# Variants of a minibinder against barstar

The target was barstar, an RNase (barnase) inhibitor, from Lachnospira.

Target sequence: MQKYSHTLTIDGNNFNDLEGFYNEIARVFTDGSFPIGHNLDALNDLLIGGNGVYKVGEPVLIRWENANKSKIDLGYNATANYYDSRMKKCHPSNRAIFQKNLDDAKSYTGDTLFDIICKMLDQNKDLIHNCNLVLL

Starting binder sequence: MTPFERLRAEMERALAEYRARKRERNAFLEAHGLEPDGPKPPEFYPIQAAYEDARDVLYRILRVYFRETRRRLAAQ

Here is the predicted structure of the unmutated complex.
């Protein structure tokens, strides 16, 4: 049976958008001690551990309650808005990639923000943190 | 110091270096009003390179460290 040193719960009912997600996960992972930057790189750093409620290497279970709501909130519409915002401010060399991701999201294809975040929270592939995810 | 204690110490040093380089990178972006994805002045290039080097070192060590911690937990 899998043994976890920590079980951390984020609740989809506590937020309605990407900004709210970053606030919720920071609150839970730091016991309210500090915010994180609202970007995926800051999320990755938080997941490594050693600056919040768990040490690097400790096995952590992440419970995402009301995840179906978050799947909708961070779905294709939110994903399109995300890439549209990034494309408007990006270096010209990045514009084509962001345009493609924007077009995909508008066509309801590719990964949503929810999908991307879930893949980050569940470390099975890259082994740079020891968090596992359960959607509830 | 055991081999695992040495590995943990190496991981902690790499993590501290990575976080220091990231703070310097982010401080430069903030001080110059720069977007993370946007155009950068030439002075940013060495800062970005130092950050990327530290990240690459950390990620290599983290993969070894987490593989070893998982192995040790499975042996209990």
């Amino acid at each position: 049976m899998q043994k976890y040193s920590h079980t951390l719960t984020i609740d989809g009912n506590n937020f309605n958008d990407l900004e709210g997600f970053y606030n919720e996960i920071a609150r839970v992972f730091t016991d309210g001690s500090f915010p994180i930057g609202h970007n995926l790189d800051a999320l990755n750093d938080l997941l490594i551990g050693g600056n919040g409620v768990y040490k690097v290497g400790e096995p952590v279970l992440i419970r995402w309650e009301n995840a179906n709501k978050s799947k909708i909130d961070l779905g294709y519409n939110a994903t399109a808005n995300y890439y549209d915002s990034r494309m408007k401010k990006c270096h010209p060399s990045n514009r084509a990639i962001f345009q493609k991701n924007l077009d995909d999201a508008k066509s309801y294809t590719g990964d949503t923000l929810f999908d991307i975040i879930c893949k980050m929270l569940d470390q099975n592939k890259d082994l740079i943190h020891n968090c596992n995810l359960v959607l509830l | 110091m055991t081999p695992f204690e040495r590995l943990r110490a190496e991981m902690e040093r790499a993590l501290a270096e990575y976080r220091a380089r990231k703070r310097e990178r982010n401080a430069f972006l903030e001080a110059h009003g720069l977007e993370p994805d946007g155009p950068k002045p030439p002075e940013f290039y060495p800062i970005q390179a130092a950050y990327e080097d530290a990240r690459d070192v950390l990620y290599r060590i983290l993969r070894v460290y987490f593989r070893e911690t998982r192995r040790r937990l499975a042996a209990q």

Nothing was tested at the bench, so all structures and effects on binding are model predictions.

## G to H at position 38

The binder's loop residue G38 grazed target K89, C90 and H91. Histidine was predicted to be damaging relative to the starting design. H38 brushed only K89, and binder E35 lost its packing on that lysine. The loop may need glycine's small size or flexibility.

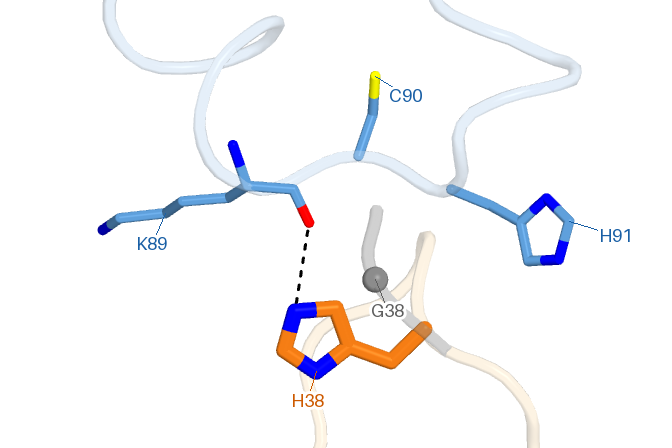
G to H at position 38 near K89, C90 and H91, with the old residue gray, the new one orange and target residues blue. Throughout, dashed lines are the polar contacts of just the one model drawn; a bond that most other predictions lack is treated as absent in the text.

## E to K at position 35

In the same loop, E35 rested against target K89. The lysine variant was predicted to bind more weakly. K35 found no stable partner, possibly repelled by K89. Binder D37 also came away from target C90 and F98, and binder K22 lost its salt bridge to target D41.

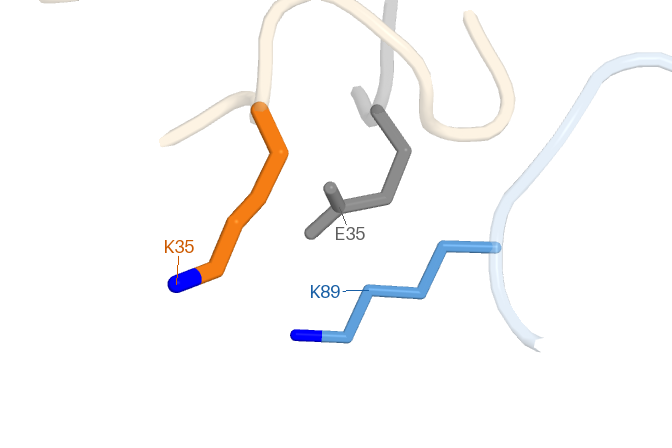
E to K at position 35, with target K89.

## D to E at position 37

Binder D37 formed a salt bridge with target R86, packed against C90 and F98, and made a backbone hydrogen bond with H91. The longer acid was predicted to be tolerated. E37 gave up F98 but retained the other partners, and the preserved charge pair probably mattered more.

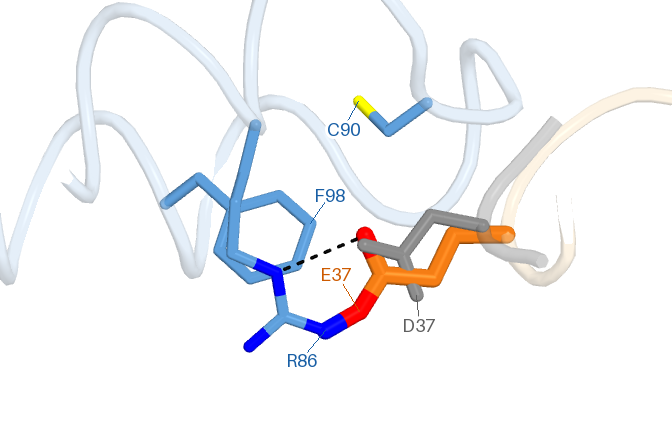
D to E at position 37, with target R86, C90 and F98.

## D to Q at position 37

The same aspartate, paired with target R86, was replaced by a neutral amide. Weaker binding was predicted. Q37 kept C90 and the H91 backbone bond but lost R86 and F98, while binder E35 and P39 lost their packing. Glutamine is about the size of the tolerated glutamate, which pointed to the missing charge.

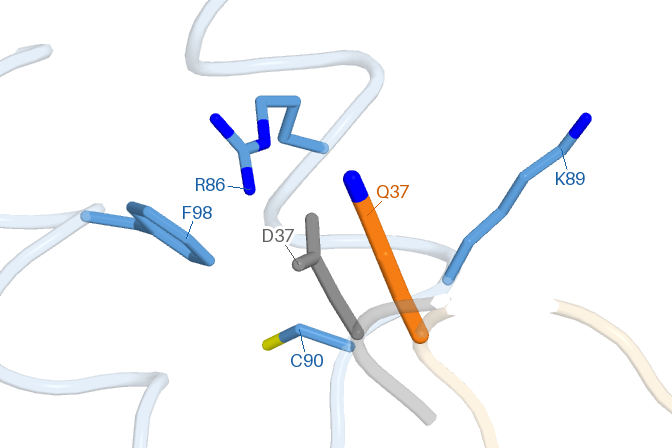
D to Q at position 37, with target R86, K89, C90 and F98.

## L to I at position 73

Near the end of the binder's second helix, L73 lay against target P59. Isoleucine was predicted to make little difference. It touched the same proline, presumably offering a similar nonpolar surface.

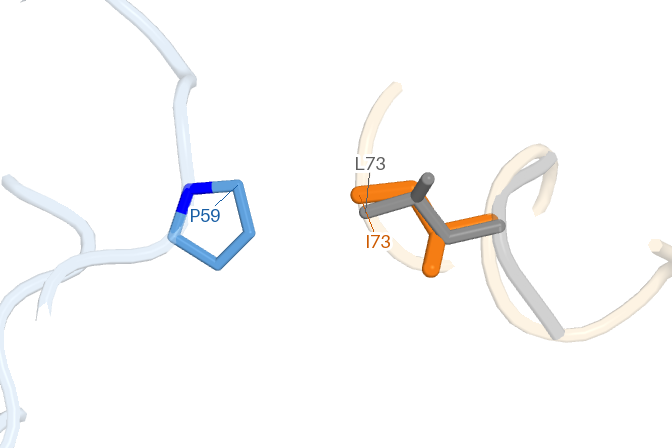
L to I at position 73, with target P59.

## Y to R at position 18

Y18, in the binder's first helix, packed against target D45 and hydrogen-bonded to it. This change was predicted to be damaging. R18 formed salt bridges with target D41 and D45, but packing by binder K22, D37 and P39 was reduced. Exposed charge pairs compete with water and may not have repaid the lost packing.

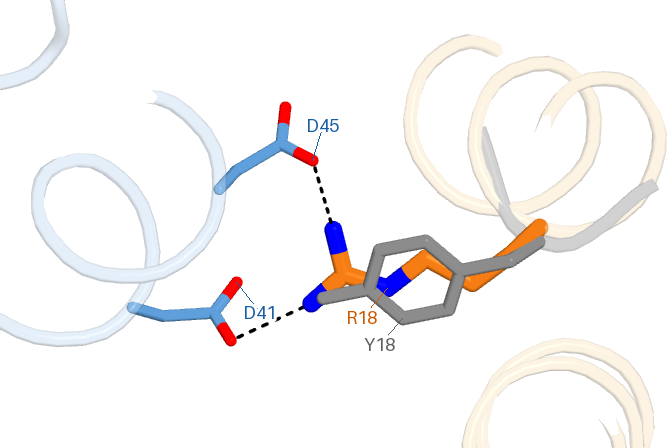
Y to R at position 18, with target D41 and D45.

## R to F at position 63

From the second helix, binder R63 hydrogen-bonded to the backbone of target D126. Phenylalanine was predicted to be tolerated. F63 leaned on target L127 instead. Elsewhere, binder R19 gained a salt bridge to target D45 while binder Y18 lost contact with it, so gains and losses may have balanced.

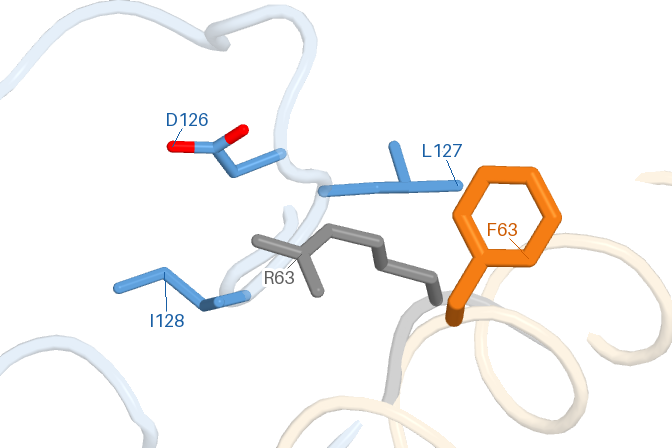
R to F at position 63, with target D126, L127 and I128.

## P to L at position 39

The binder's loop residue P39 sat against target H91. Predicted binding was about the same with leucine. L39 preserved that contact, suggesting that the proline ring was not essential. Binder R63 lost its bond to target D126 at no evident cost.

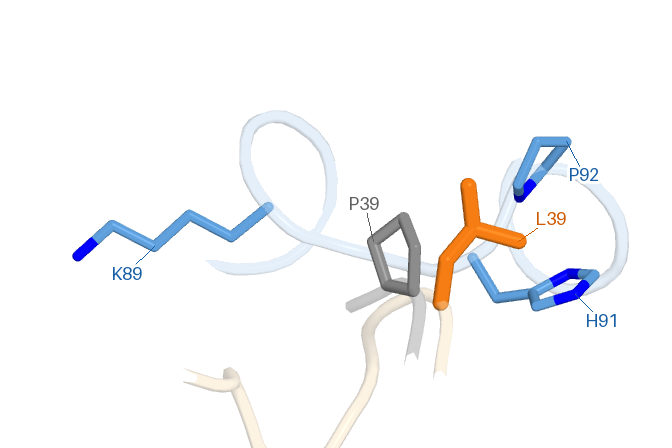
P to L at position 39, with target K89, H91 and P92.

## L to Y at position 73

Binder L73, whose contact was target P59, was exchanged for an aromatic residue. The variant was predicted to bind more tightly and replaced the starting design as the current lead. Y73 covered target E58 as well as P59. Binder F66 also reached target N130, and binder T69 met target G57. The broad ring probably helped seat this end of the helix.

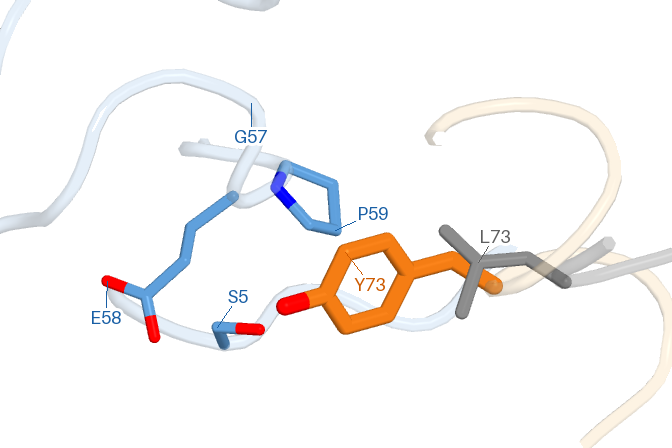
L to Y at position 73, with target S5, G57, E58 and P59.

## Y to A at position 73

Binder Y73, lying over target E58 and P59, was cut back to a methyl group. Against the current lead, alanine was predicted to be damaging. A73 made no lasting contact, and binder T69 left target G57. Alanine was apparently too short to reach this surface.

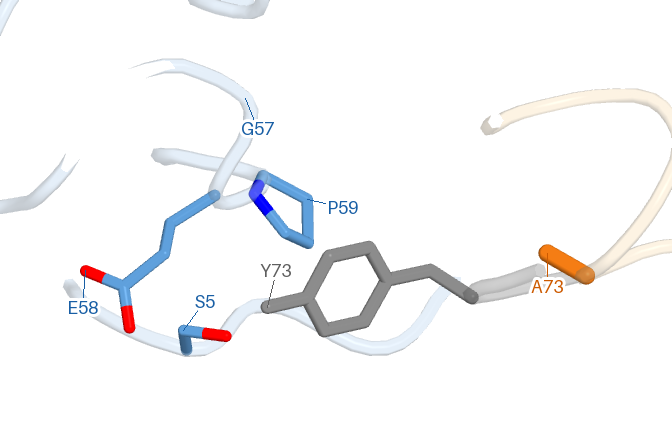
Y to A at position 73, with target S5, G57, E58 and P59.

## E to T at position 35

Binder E35 still packed against target K89 in the current lead. Threonine was predicted to be tolerated, although T35 only skimmed the lysine. An acid therefore seemed optional, and the earlier penalty for lysine more likely came from adding positive charge.

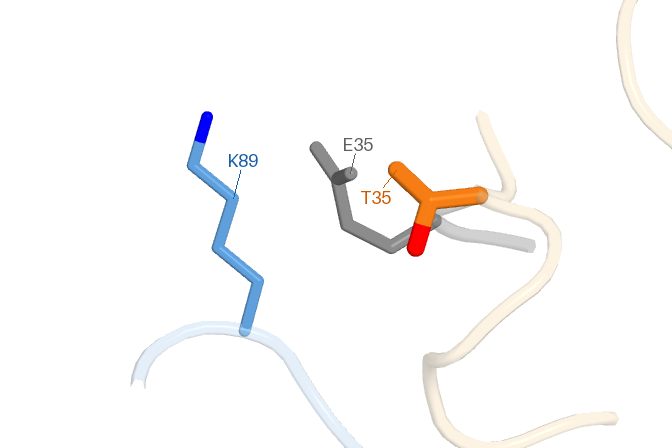
E to T at position 35, with target K89.

## R to E at position 63

In the current lead, binder R63 made only glancing contact with target D126. Reversing its charge was predicted to leave binding about the same. E63 settled against target L127, as phenylalanine had. With such different residues accepted, this position seemed to contribute little specificity.

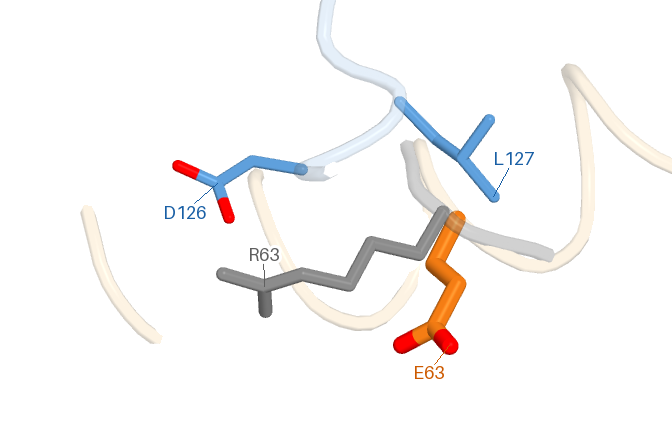
R to E at position 63, with target D126 and L127.

## F to N at position 66

Binder F66, in the second helix, packed against target V56, G57, I128, H129 and N130. Asparagine was predicted to be highly advantageous, and this variant, retaining Y73, became the current lead.

N66 hydrogen-bonded to the backbone of target L127 and I128, packed against L127, H129 and N130, and bonded to N130 through its own backbone. Around it, binder T69 gained a hydrogen bond to target N130, binder Y65 reached target G57, and binder Y73 reached target S5. Binder R19 lost contact with target N51. The small amide probably satisfied backbone groups that a phenyl ring could only cover, while letting its neighbors fit more closely.

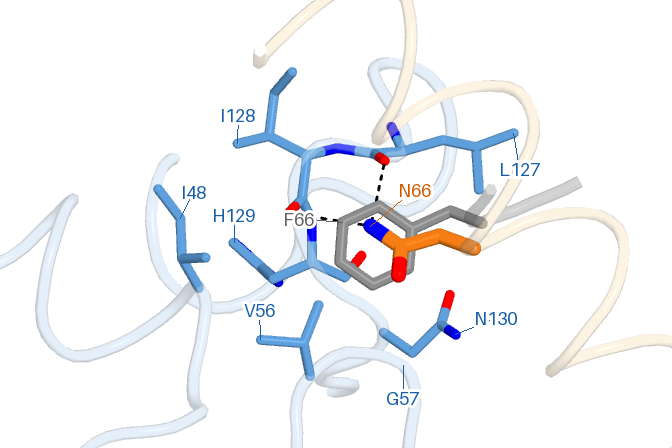
F to N at position 66, with target V56, G57 and L127 through N130.

## Q to R at position 76

The binder's last residue, Q76, hydrogen-bonded through its backbone to target K3. Arginine was predicted to be neutral relative to the current lead. The bond persisted, as might be expected of a contact that did not use the binder's side chain.

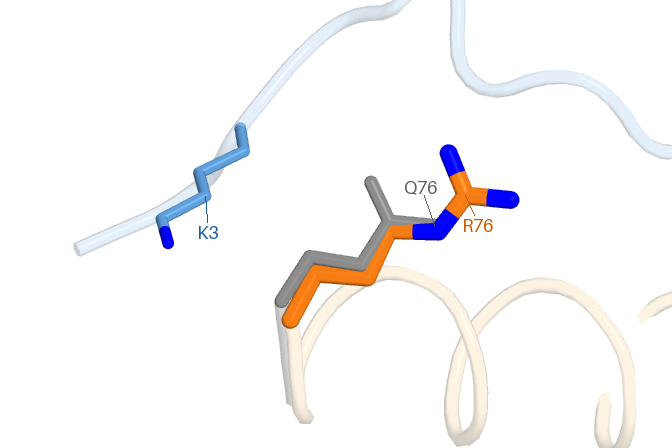
Q to R at position 76, with target K3.

## R to H at position 19

Binder R19, in the first helix, hydrogen-bonded to the backbone of target G49. The change was predicted to be tolerated. H19 had no consistent partner, and binder K22 lost its packing on target D45. The contacts did not explain why these losses cost so little.

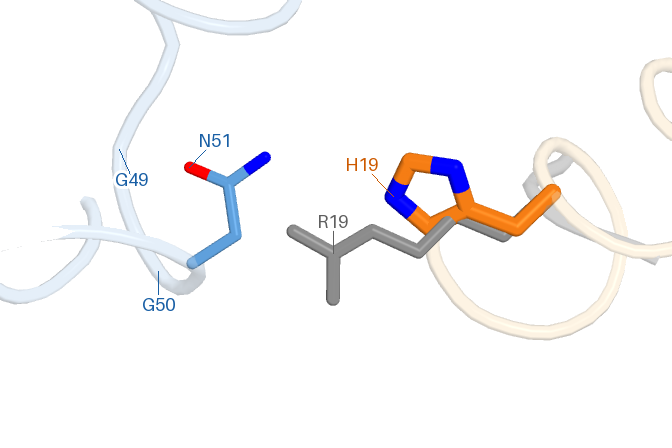
R to H at position 19, with target G49, G50 and N51.

## R to F at position 67

Binder R67, in the second helix, rested on target L127. The phenylalanine variant was predicted to bind about as tightly as the current lead. F67 kept that contact, while binder T69 lost its hydrogen bonds to target G57 and N130. Nonpolar packing on the leucine may have compensated.

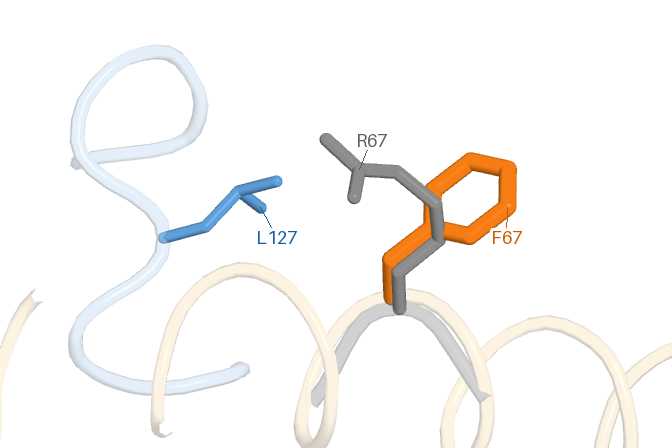
R to F at position 67, with target L127.

## P to E at position 39

Binder P39, still against target H91, was changed to an acid. Glutamate was predicted to be tolerated. E39 touched target H91 and P92, and the backbone of binder D37 gained a hydrogen bond to target N94. Together with the leucine result, this suggested a permissive position where extra contacts added little.

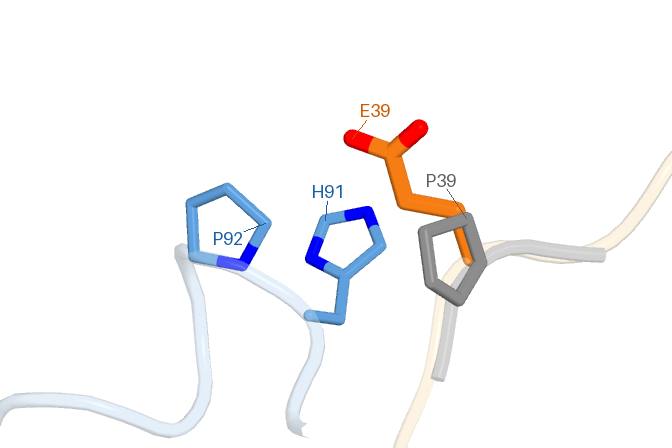
P to E at position 39, with target H91 and P92.

## Y to F at position 73

Binder Y73 packed against target S5 and P59 in the current lead. Removing its hydroxyl was predicted to have little effect. F73 kept both contacts and also touched target K3 and Y4. The ring, rather than the hydroxyl, thus appeared to supply the benefit.

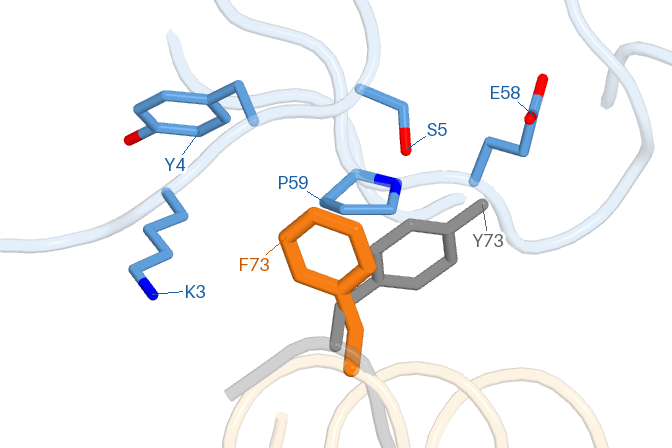
Y to F at position 73, with target K3, Y4, S5, E58 and P59.

## The final design

The best design carried L to Y at position 73 and F to N at position 66. It was predicted to bind far more tightly than the starting design, with a confidently modelled interface.

Final binder sequence: MTPFERLRAEMERALAEYRARKRERNAFLEAHGLEPDGPKPPEFYPIQAAYEDARDVLYRILRVYNRETRRRYAAQ

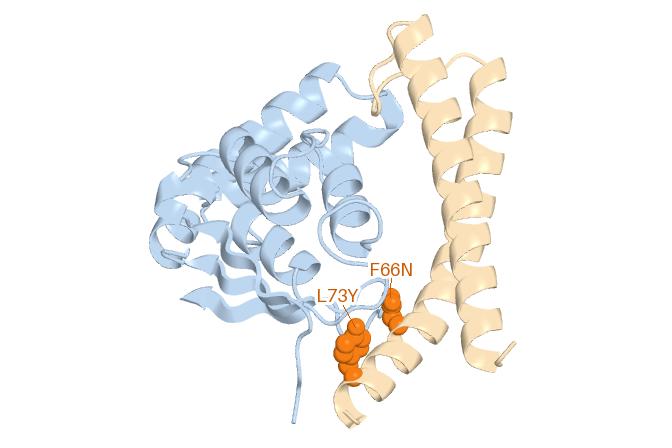
The final complex, with the target pale blue, the binder pale orange and the side chains that differ from the start as orange spheres.

## What the predictions favored

On the binder's second helix, the predictions favored asparagine at position 66, bonding to the target backbone at L127 and I128, and an aromatic ring at 73 against target P59. In the loop, they favored an acid at 37 facing target R86 and glycine over histidine at 38. On the first helix, tyrosine at 18 suited target D45 better than arginine did.

Binder M11, Y59, L62 and Y65 supplied packing around target I48, V56 and I128, and K22 paired with target D45, but none was varied. Binder positions 19, 39, 63, 67 and 76 accepted the changes tried without gain.

The predictions argued against lysine at binder position 35 beside target K89, losing the charge at 37, shortening 73 to alanine, and covering the target backbone with phenylalanine at 66 where a small amide could bond to it.